Reshaping a minibinder against a Stenotrophomonas RelE/ParE toxin

Our starting design is a helical minibinder of 87 residues that rests its first and third helices against a type II toxin-antitoxin system RelE/ParE family toxin from Stenotrophomonas. Every structure and outcome here is computed, with effects on binding judged from predicted complexes rather than measured.

The target: MIHDFAYGVGVKIYQVRITASAQGQLDAWEFEHSQKFDWSAADAYIDDFVEDARTLSDNPLRGTLVTVGGNVFRQITGLRTLCRISYDVDEDCAYVDVLDFRRASK

The starting binder: MEEEYRKQGEKVMDSMKRRVKRRKSLGVDINFDPLLENMEERIEDLIERYKDAEKFKEELHKLGEAFQVALVAEARGKDVDLDELLQ

A model of the two together, with the target as the first chain:
């Protein structure tokens, strides 16, 4: 059992991972932006999504539980991108698996 | 002329390294060092070879596109032949 040095019970830090599907979304958006802008502009754009996902290393259980067709997962809204991030938490192994990014609609 | 090309090449190379680093930080457990080393060699070759600024930019862009295709494929466990992509 891993314990952090916060107050009371230990604060658990999770390793944030990305599924092949969610990585494919970021890849597609990165490619699209690279064709329209220089490579640095595409990097900056994608970094915001990555930073929103990285916040899930801390307190990932804060996300709203969502059930779709009997499958349960969690969601947050990213503060940098306003995207909806869907993810699973493995509390035993301290992993977060990012399943999907949905960009904010206009 | 060579100094400007070197600046452009270094900017692209830094972006490639940043994209690899980002994937590693999100749990992609793939060794991208061979890909990055190959790209560094190809960029250096372009800097030394081309004297036409428009041709240099065009070829550097093609390398960037090939790199992105290779990066995405290798992240998914596929082998990619850069020579085939750049034909």
């Amino acid at each position: 059992m891993i314990h952090d040095f916060a107050y009371g019970v230990g604060v658990k830090i999770y390793q944030v991972r990305i599924t092949a599907s969610a990585q494919g979304q970021l890849d597609a958006w990165e490619f699209e932006h690279s064709q329209k802008f220089d490579w640095s502009a595409a990097d900056a754009y994608i970094d915001d999504f990555v930073e929103d996902a990285r916040t899930l290393s801390d307190n990932p259980l804060r996300g709203t539980l969502v059930t779709v067709g009997g499958n349960v997962f969690r969601q947050i809204t990213g503060l940098r991108t306003l995207c909806r991030i869907s993810y699973d938490v493995d509390e035993d192994c301290a992993y977060v698996d990012v399943l999907d990014f949905r960009r904010a609609s206009k | 002329m060579e100094e400007e090309y070197r600046k452009q090449g270094e900017k692209v190379m830094d972006s490639m390294k940043r994209r690899v680093k980002r994937r590693k930080s999100l749990g992609v457990d793939i060794n991208f060092d061979p890909l990055l080393e190959n790209m560094e060699e190809r960029i250096e070759d372009l800097i030394e070879r081309y004297k036409d600024a428009e041709k240099f930019k065009e070829e550097l862009h093609k390398l960037g596109e090939a790199f992105q295709v290779a990066l995405v494929a290798e992240a998914r466990g596929k082998d990619v032949d850069l020579d085939e992509l750049l034909q």

On the binder's first helix, Arg18, Arg19, Arg22 and Arg23 form salt bridges across an acidic stretch of the target: Asp27, Glu30, Asp43 and Asp47. Near that helix's end, Leu26 lies against target Ile18 and Val50. From the third helix, Gln68 meets target Glu30 and Phe31. Each trial alters the running best, initially this design.

Carrying S15V/R23P/V72A, the binder is predicted to interact more weakly than the running best. Ser15 gives up the hydroxyl that bonds to target Asp43, Arg23 loses the charge that pairs with target Asp27 and Glu30, and Val72 shrinks beside Asp27. Proline may also disrupt the helix. No reliable pose emerges, so we keep the starting design.

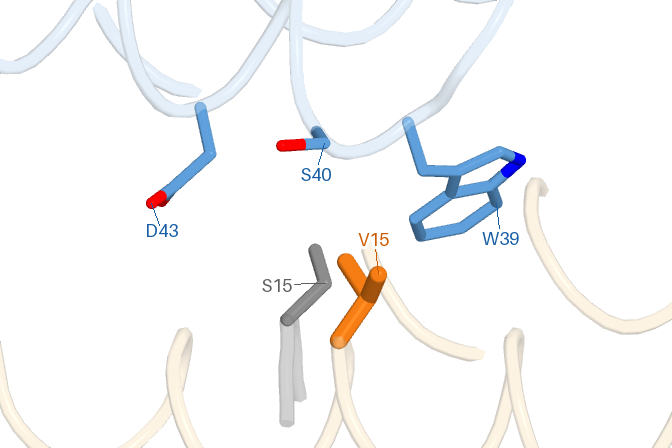
S15V beside target Trp39, Ser40 and Asp43, with the old side chain gray, the new one orange and target residues blue. Dashes in these pictures mark polar contacts in a single prediction; a bond that most other predictions lack is treated as absent in the text.

Under K11R/R22V, interaction is expected to be disfavoured. Binder Lys11 only grazes target Ser40, but Arg22 bridges target Glu30 and Asp47 while lying along Ile46 and Val50. Valine has neither that reach nor that charge, a likely reason the model cannot place this variant with confidence.

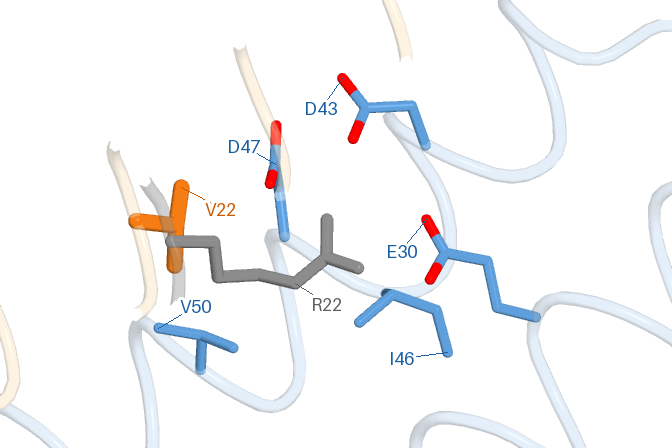
R22V among target Glu30, Asp43, Ile46, Asp47 and Val50.

Following K11N/R23K/V28T/Q68I, the binder is predicted to bind less tightly, and its placement is uncertain. Binder positions 11 and 28 have little or no target contact. Lysine keeps the charge of Arg23 but lacks its broad bonding group, and isoleucine cannot reproduce the hydrogen bond from Gln68 to target Glu30. Either could matter.

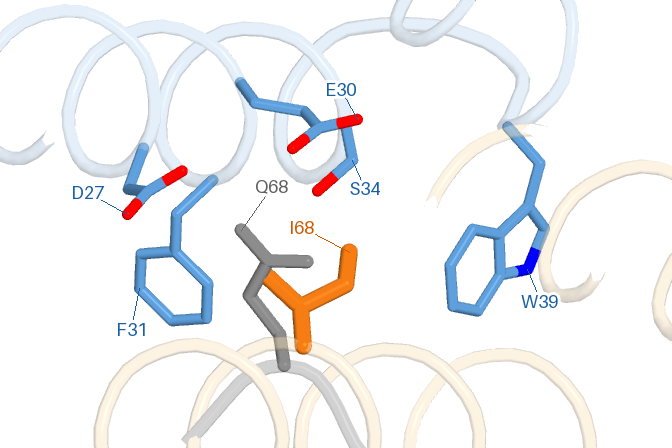
Q68I near target Asp27, Glu30, Phe31 and Trp39.

With R18N/L26V/G64A/E65I, the modelled interaction is stronger than that of the running best. Asn18 replaces a salt bridge to target Asp47 with a hydrogen bond. Val26 touches target Ile18 and Arg54, and its backbone now bonds to that of Ile18, although Ser25 loses its bond to Arg54. On the third helix, Ala64 and Ile65 settle against target Trp39, which their predecessors only brushed, and binder Met16 joins them. Nonpolar cover for that ring plausibly helps. All four changes go forward.

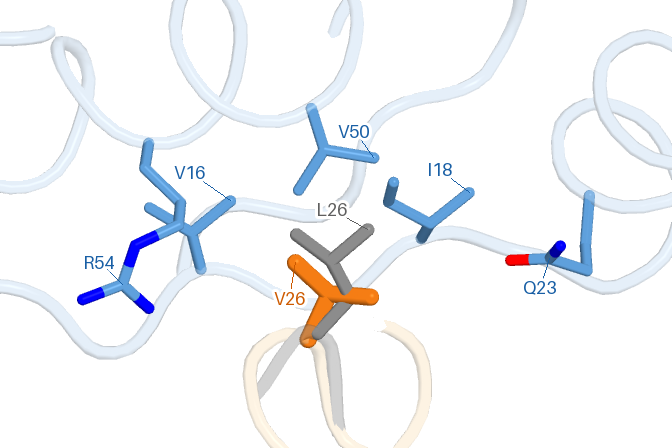
L26V beside target Val16, Ile18, Val50 and Arg54.

Under S15A/V26F/V69F, interaction is predicted to be strongly disfavoured. Alanine removes the bond from Ser15 to target Asp43, while large rings replace Val26, beside target Ile18, and Val69, beside target Phe31. With no dependable pose, we cannot say which change is responsible.

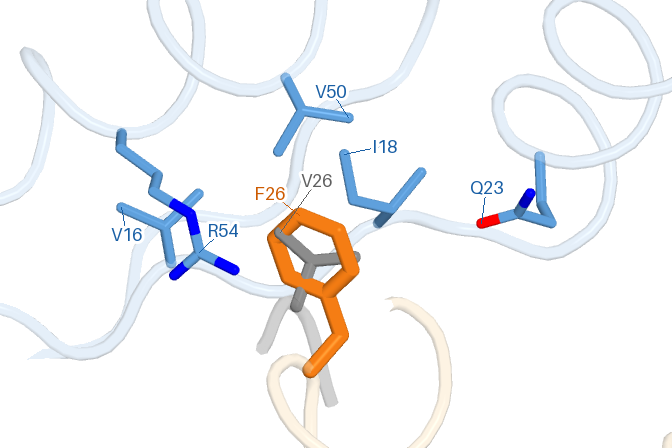
V26F near target Val16, Ile18, Val50 and Arg54.

Following S25T/V26K/Q68K/V72I, the binder is expected to bind far less tightly, and no convincing complex forms. Lys26 would bring a positive charge beside target Ile18 and Arg54, probably a poor match for both. The variant also replaces Gln68, which bonds to target Glu30, and enlarges Ser25 and Val72, which both touch the target.

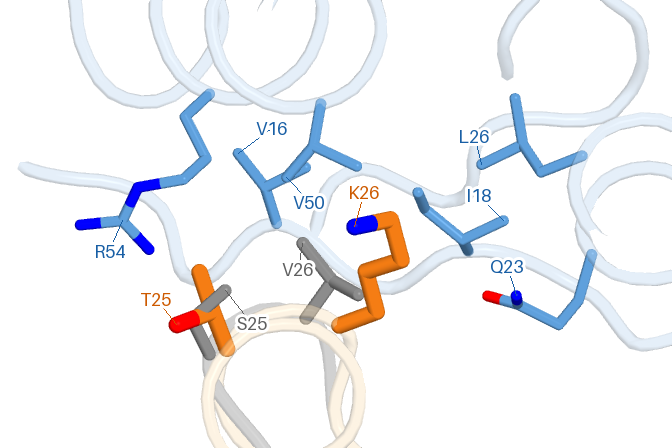
V26K and S25T laid onto the earlier design's pose, near target Ile18, Val50 and Arg54.

Carrying R19Y/V26F/H61N, the binder forms a far stronger predicted interaction. Phe26 spreads across target Val16, Ile18, Val50 and Arg54, a largely nonpolar surface that should suit a ring. Tyr19 trades arginine's salt bridges with target Glu30 and Asp43 for a hydrogen bond and close contact with Asp27. Asn61 gives up histidine's contacts with target Phe37 and Trp39, while binder Val12 and Ser15 now meet Trp39. Notice that V26F also appeared in a variant that fared badly, so its companions matter. This becomes the running best.

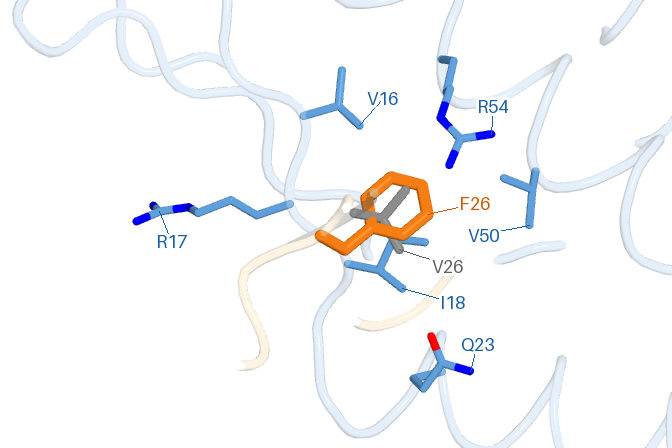
V26F against target Val16, Ile18, Val50 and Arg54.

Under S15A/Q68F, the computed interaction is strongly disfavoured. Binder Ser15 touches target Trp39, and Gln68 lies against target Phe31 and Trp39 while bonding to Ser34. Phenylalanine cannot make that bond, yet it might be expected to suit these aromatic neighbours. The pose is unreliable, and the contacts offer no full explanation.

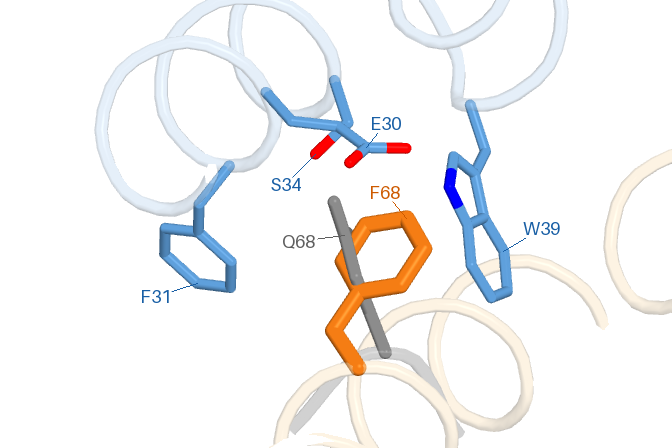
Q68F laid onto the earlier design's pose, near target Phe31, Ser34 and Trp39.

Following S15I/Y19F/R22K/F26L, predicted binding is much weaker, without a trustworthy pose. Tyr19 loses the hydroxyl suited to bonding with target Asp27, and lysine may struggle to span target Glu30, Asp43 and Asp47 as Arg22 does. Leu26 offers less surface than phenylalanine, and Ile15 adds bulk beside target Trp39. Several modest losses may add up.

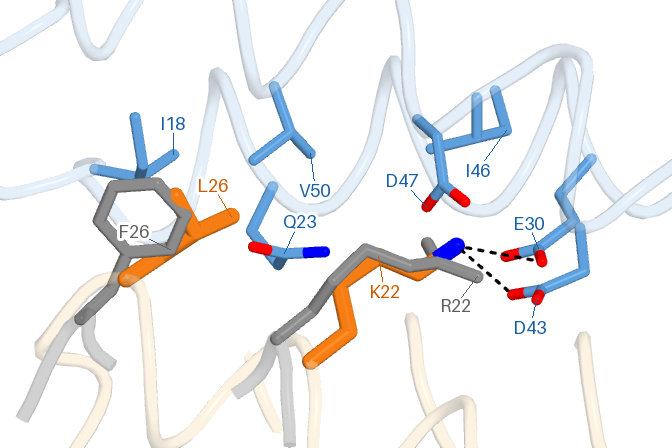
F26L and R22K near target Ile18, Glu30, Asp43, Asp47 and Val50.

Carrying F26T/F67S, the binder is modelled to interact far more weakly and cannot be placed securely. Both changes swap a ring for a small polar side chain, Phe26 at the patch around target Ile18 and Phe67 at target Trp39. Lost nonpolar contact is a reasonable inference, though we cannot divide it between the sites.

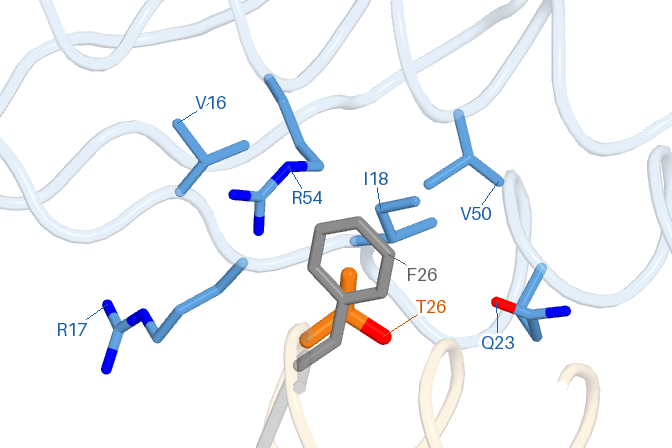
F26T beside target Val16, Ile18, Val50 and Arg54.

Under K11S/E41K/V69F, interaction is expected to suffer greatly, leaving the pose in doubt. The old contacts say little: binder Lys11 skims target Asp38 and Ser40, Glu41 on the second helix has no lasting contact, and Val69 just reaches target Phe31. Both variants containing V69F fare badly, hinting at too little room for a ring.

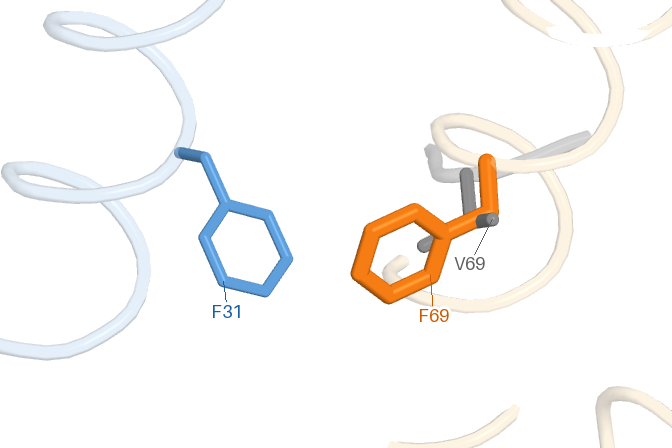
V69F laid onto the earlier design's pose, beside target Phe31.

Following R23K/V72L, the binder is predicted to bind far less tightly, with no settled pose. These look like mild substitutions, but both sit at target Asp27, where Arg23 forms a salt bridge and Val72 makes close contact. This spot may be sensitive to shape as well as charge.

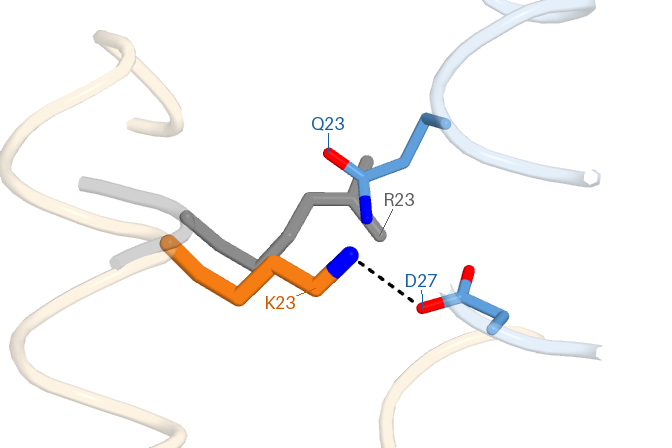
R23K beside target Gln23 and Asp27.

Carrying N18H/F26W/Q68M, the binder has a much weaker computed interaction and an uncertain position. Histidine may not reproduce the hydrogen bonds from Asn18 to target Asp43 and Asp47, and tryptophan may overfill the site around target Ile18. Methionine also lacks the amide with which Gln68 bonds to target Ser34.

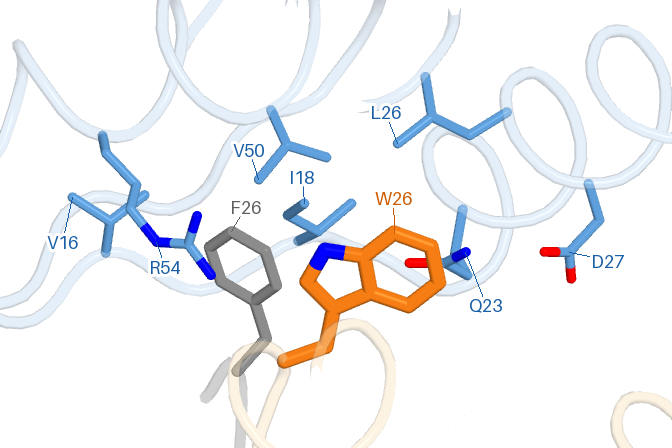
F26W laid onto the earlier design's pose, near target Val16, Ile18, Val50 and Arg54.

Under F26V/Q68E, interaction is predicted to be heavily disfavoured, and no firm pose appears. Valine served at binder position 26 earlier, but it forfeits the ring's broad contact with target Val16, Ile18 and Val50. Glu68 would also put a negative charge near target Glu30, where repulsion seems likely.

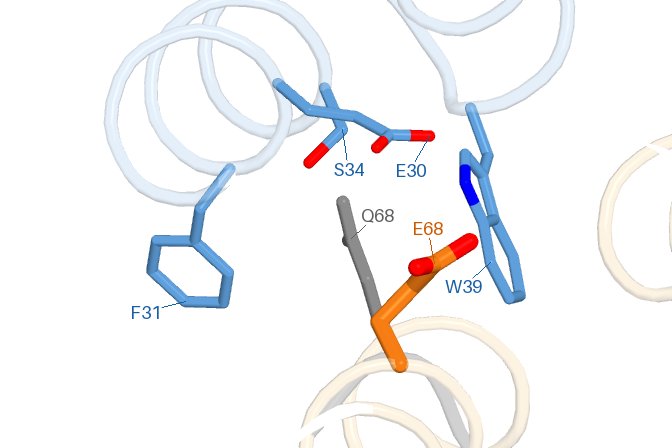
Q68E laid onto the earlier design's pose, near target Glu30, Phe31, Ser34 and Trp39.

Following N18L/S25T, expected binding drops sharply, and the model finds no credible placement. Leucine cannot bond to target Asp43 and Asp47 as Asn18 does, and would put a greasy group against their charges. Threonine keeps the hydroxyl that Ser25 offers target Arg54, but its branching is less comfortable in a helix.

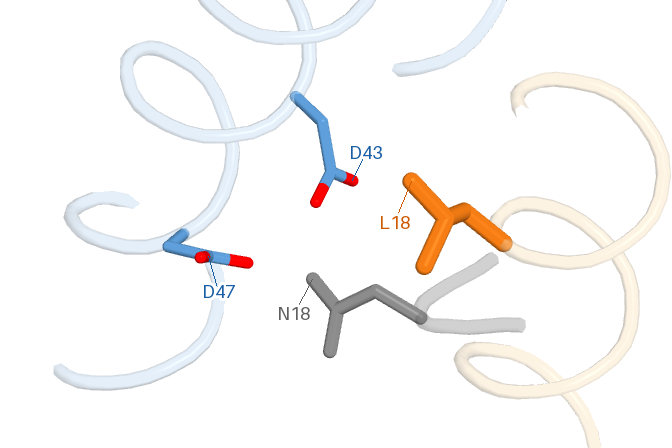
N18L beside target Asp43 and Asp47.

Carrying R23S/A64F/V72I/R76E, the binder forms a far weaker predicted interaction, in a different pose. Arg23 and Arg76 both bridged to target Asp27, and now one charge is gone and the other reversed, which may release that anchor. Ile72 moves to target Thr77 and Leu79, Glu76 bonds to Thr77, Ser23 grazes target Leu82, and Phe64 finds no steady partner. We keep the running best.

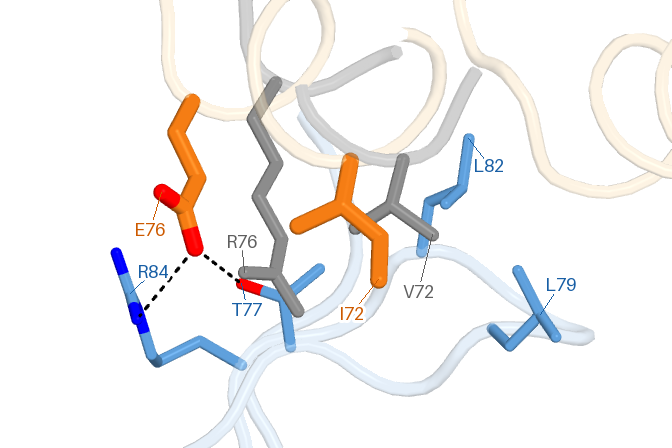
V72I and R76E near target Thr77, Leu79 and Leu82, with the old binder laid onto the new pose.

Under M13L/F67V, the modelled interaction is favoured. Binder position 13 has no steady target contact before or after, and Val67 gives up phenylalanine's contact with target Trp39, so the effect seems indirect. Ser15 gains a hydrogen bond to the Trp39 backbone, and Asn61 bonds to target Gln35 and Trp39. Meanwhile Arg23 loses its bridge to target Asp27, and Gln68 leaves target Phe31 and Ser34. The helices may be settling differently. Both changes go forward.

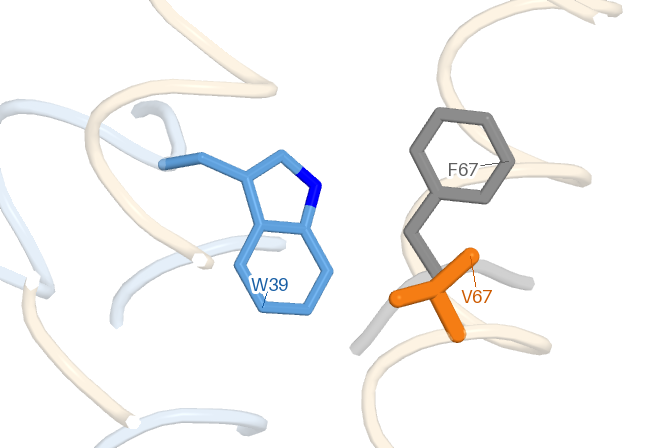
F67V beside target Trp39.

Following S15A/Q68F, the binder is predicted to bind more tightly. Ala15 stays against target Trp39 without serine's hydrogen bond. Phe68 exchanges a bond to the backbone of target Asp27 for broad contact with Asp27, Glu30, Phe31 and Trp39. Arg23 regains its salt bridge, although Asn18 and Arg22 lose their bonds to target Asp47. This same pair fared far worse before M13L/F67V. Perhaps the smaller neighbour at position 67 makes room for the ring, but no variant separates that from Leu13. We keep both changes.

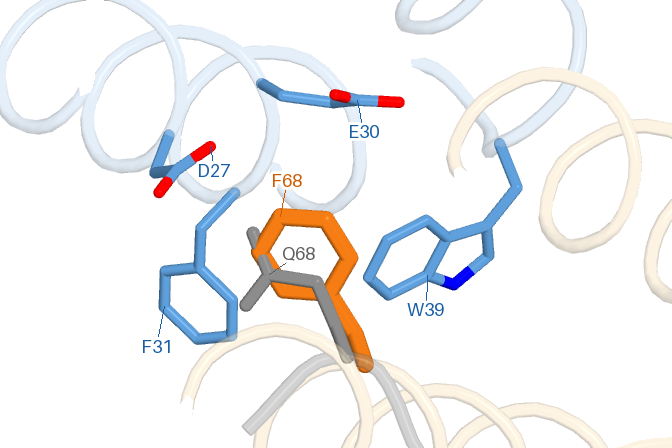
Q68F against target Asp27, Glu30, Phe31 and Trp39.

That design is the overall best, with a confidently modelled interface and far better predicted binding than the start.

Its sequence: MEEEYRKQGEKVLDAMKNYVKRRKSFGVDINFDPLLENMEERIEDLIERYKDAEKFKEELNKLAIAVFVALVAEARGKDVDLDELLQ

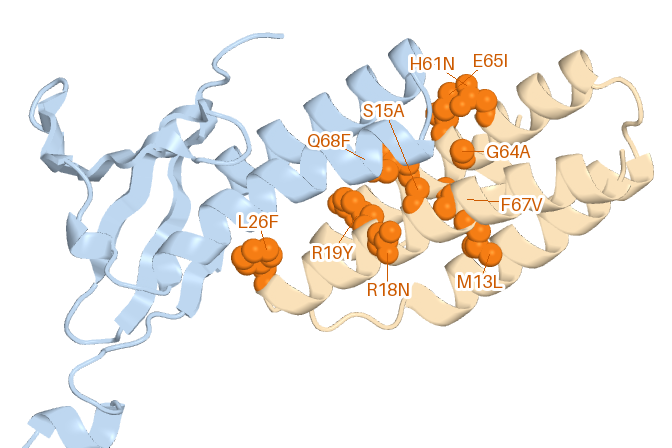
The whole final complex, with the target pale blue, the binder pale orange and side chains that differ from the start as orange spheres.

So what does this target want? Since the changes all came in groups, each preference is an inference. The predictions favour nonpolar cover in two places. One is target Val16, Ile18 and Val50, met by binder Phe26. The other is target Phe31 and Trp39, surrounded by Ala15, Met16, Ala64, Ile65 and Phe68, with that last ring favoured only alongside Leu13 and Val67.

Across the target's acidic surface, they favour arginine at binder position 22 for Glu30 and Asp43, and at 23 and 76 for Asp27. Neutral hydrogen bonders complete the interface: Asn18 to target Asp43, Tyr19 to Asp27, Ser25 to Arg54, and Asn61 to Gln35 and Trp39.

They argue against replacing those arginines, even with lysine at 22 or 23, against polar or oversized side chains at 26, against charge at 68, and against extra bulk at 69 or 72. Above all, they favour judging each side chain together with its neighbours.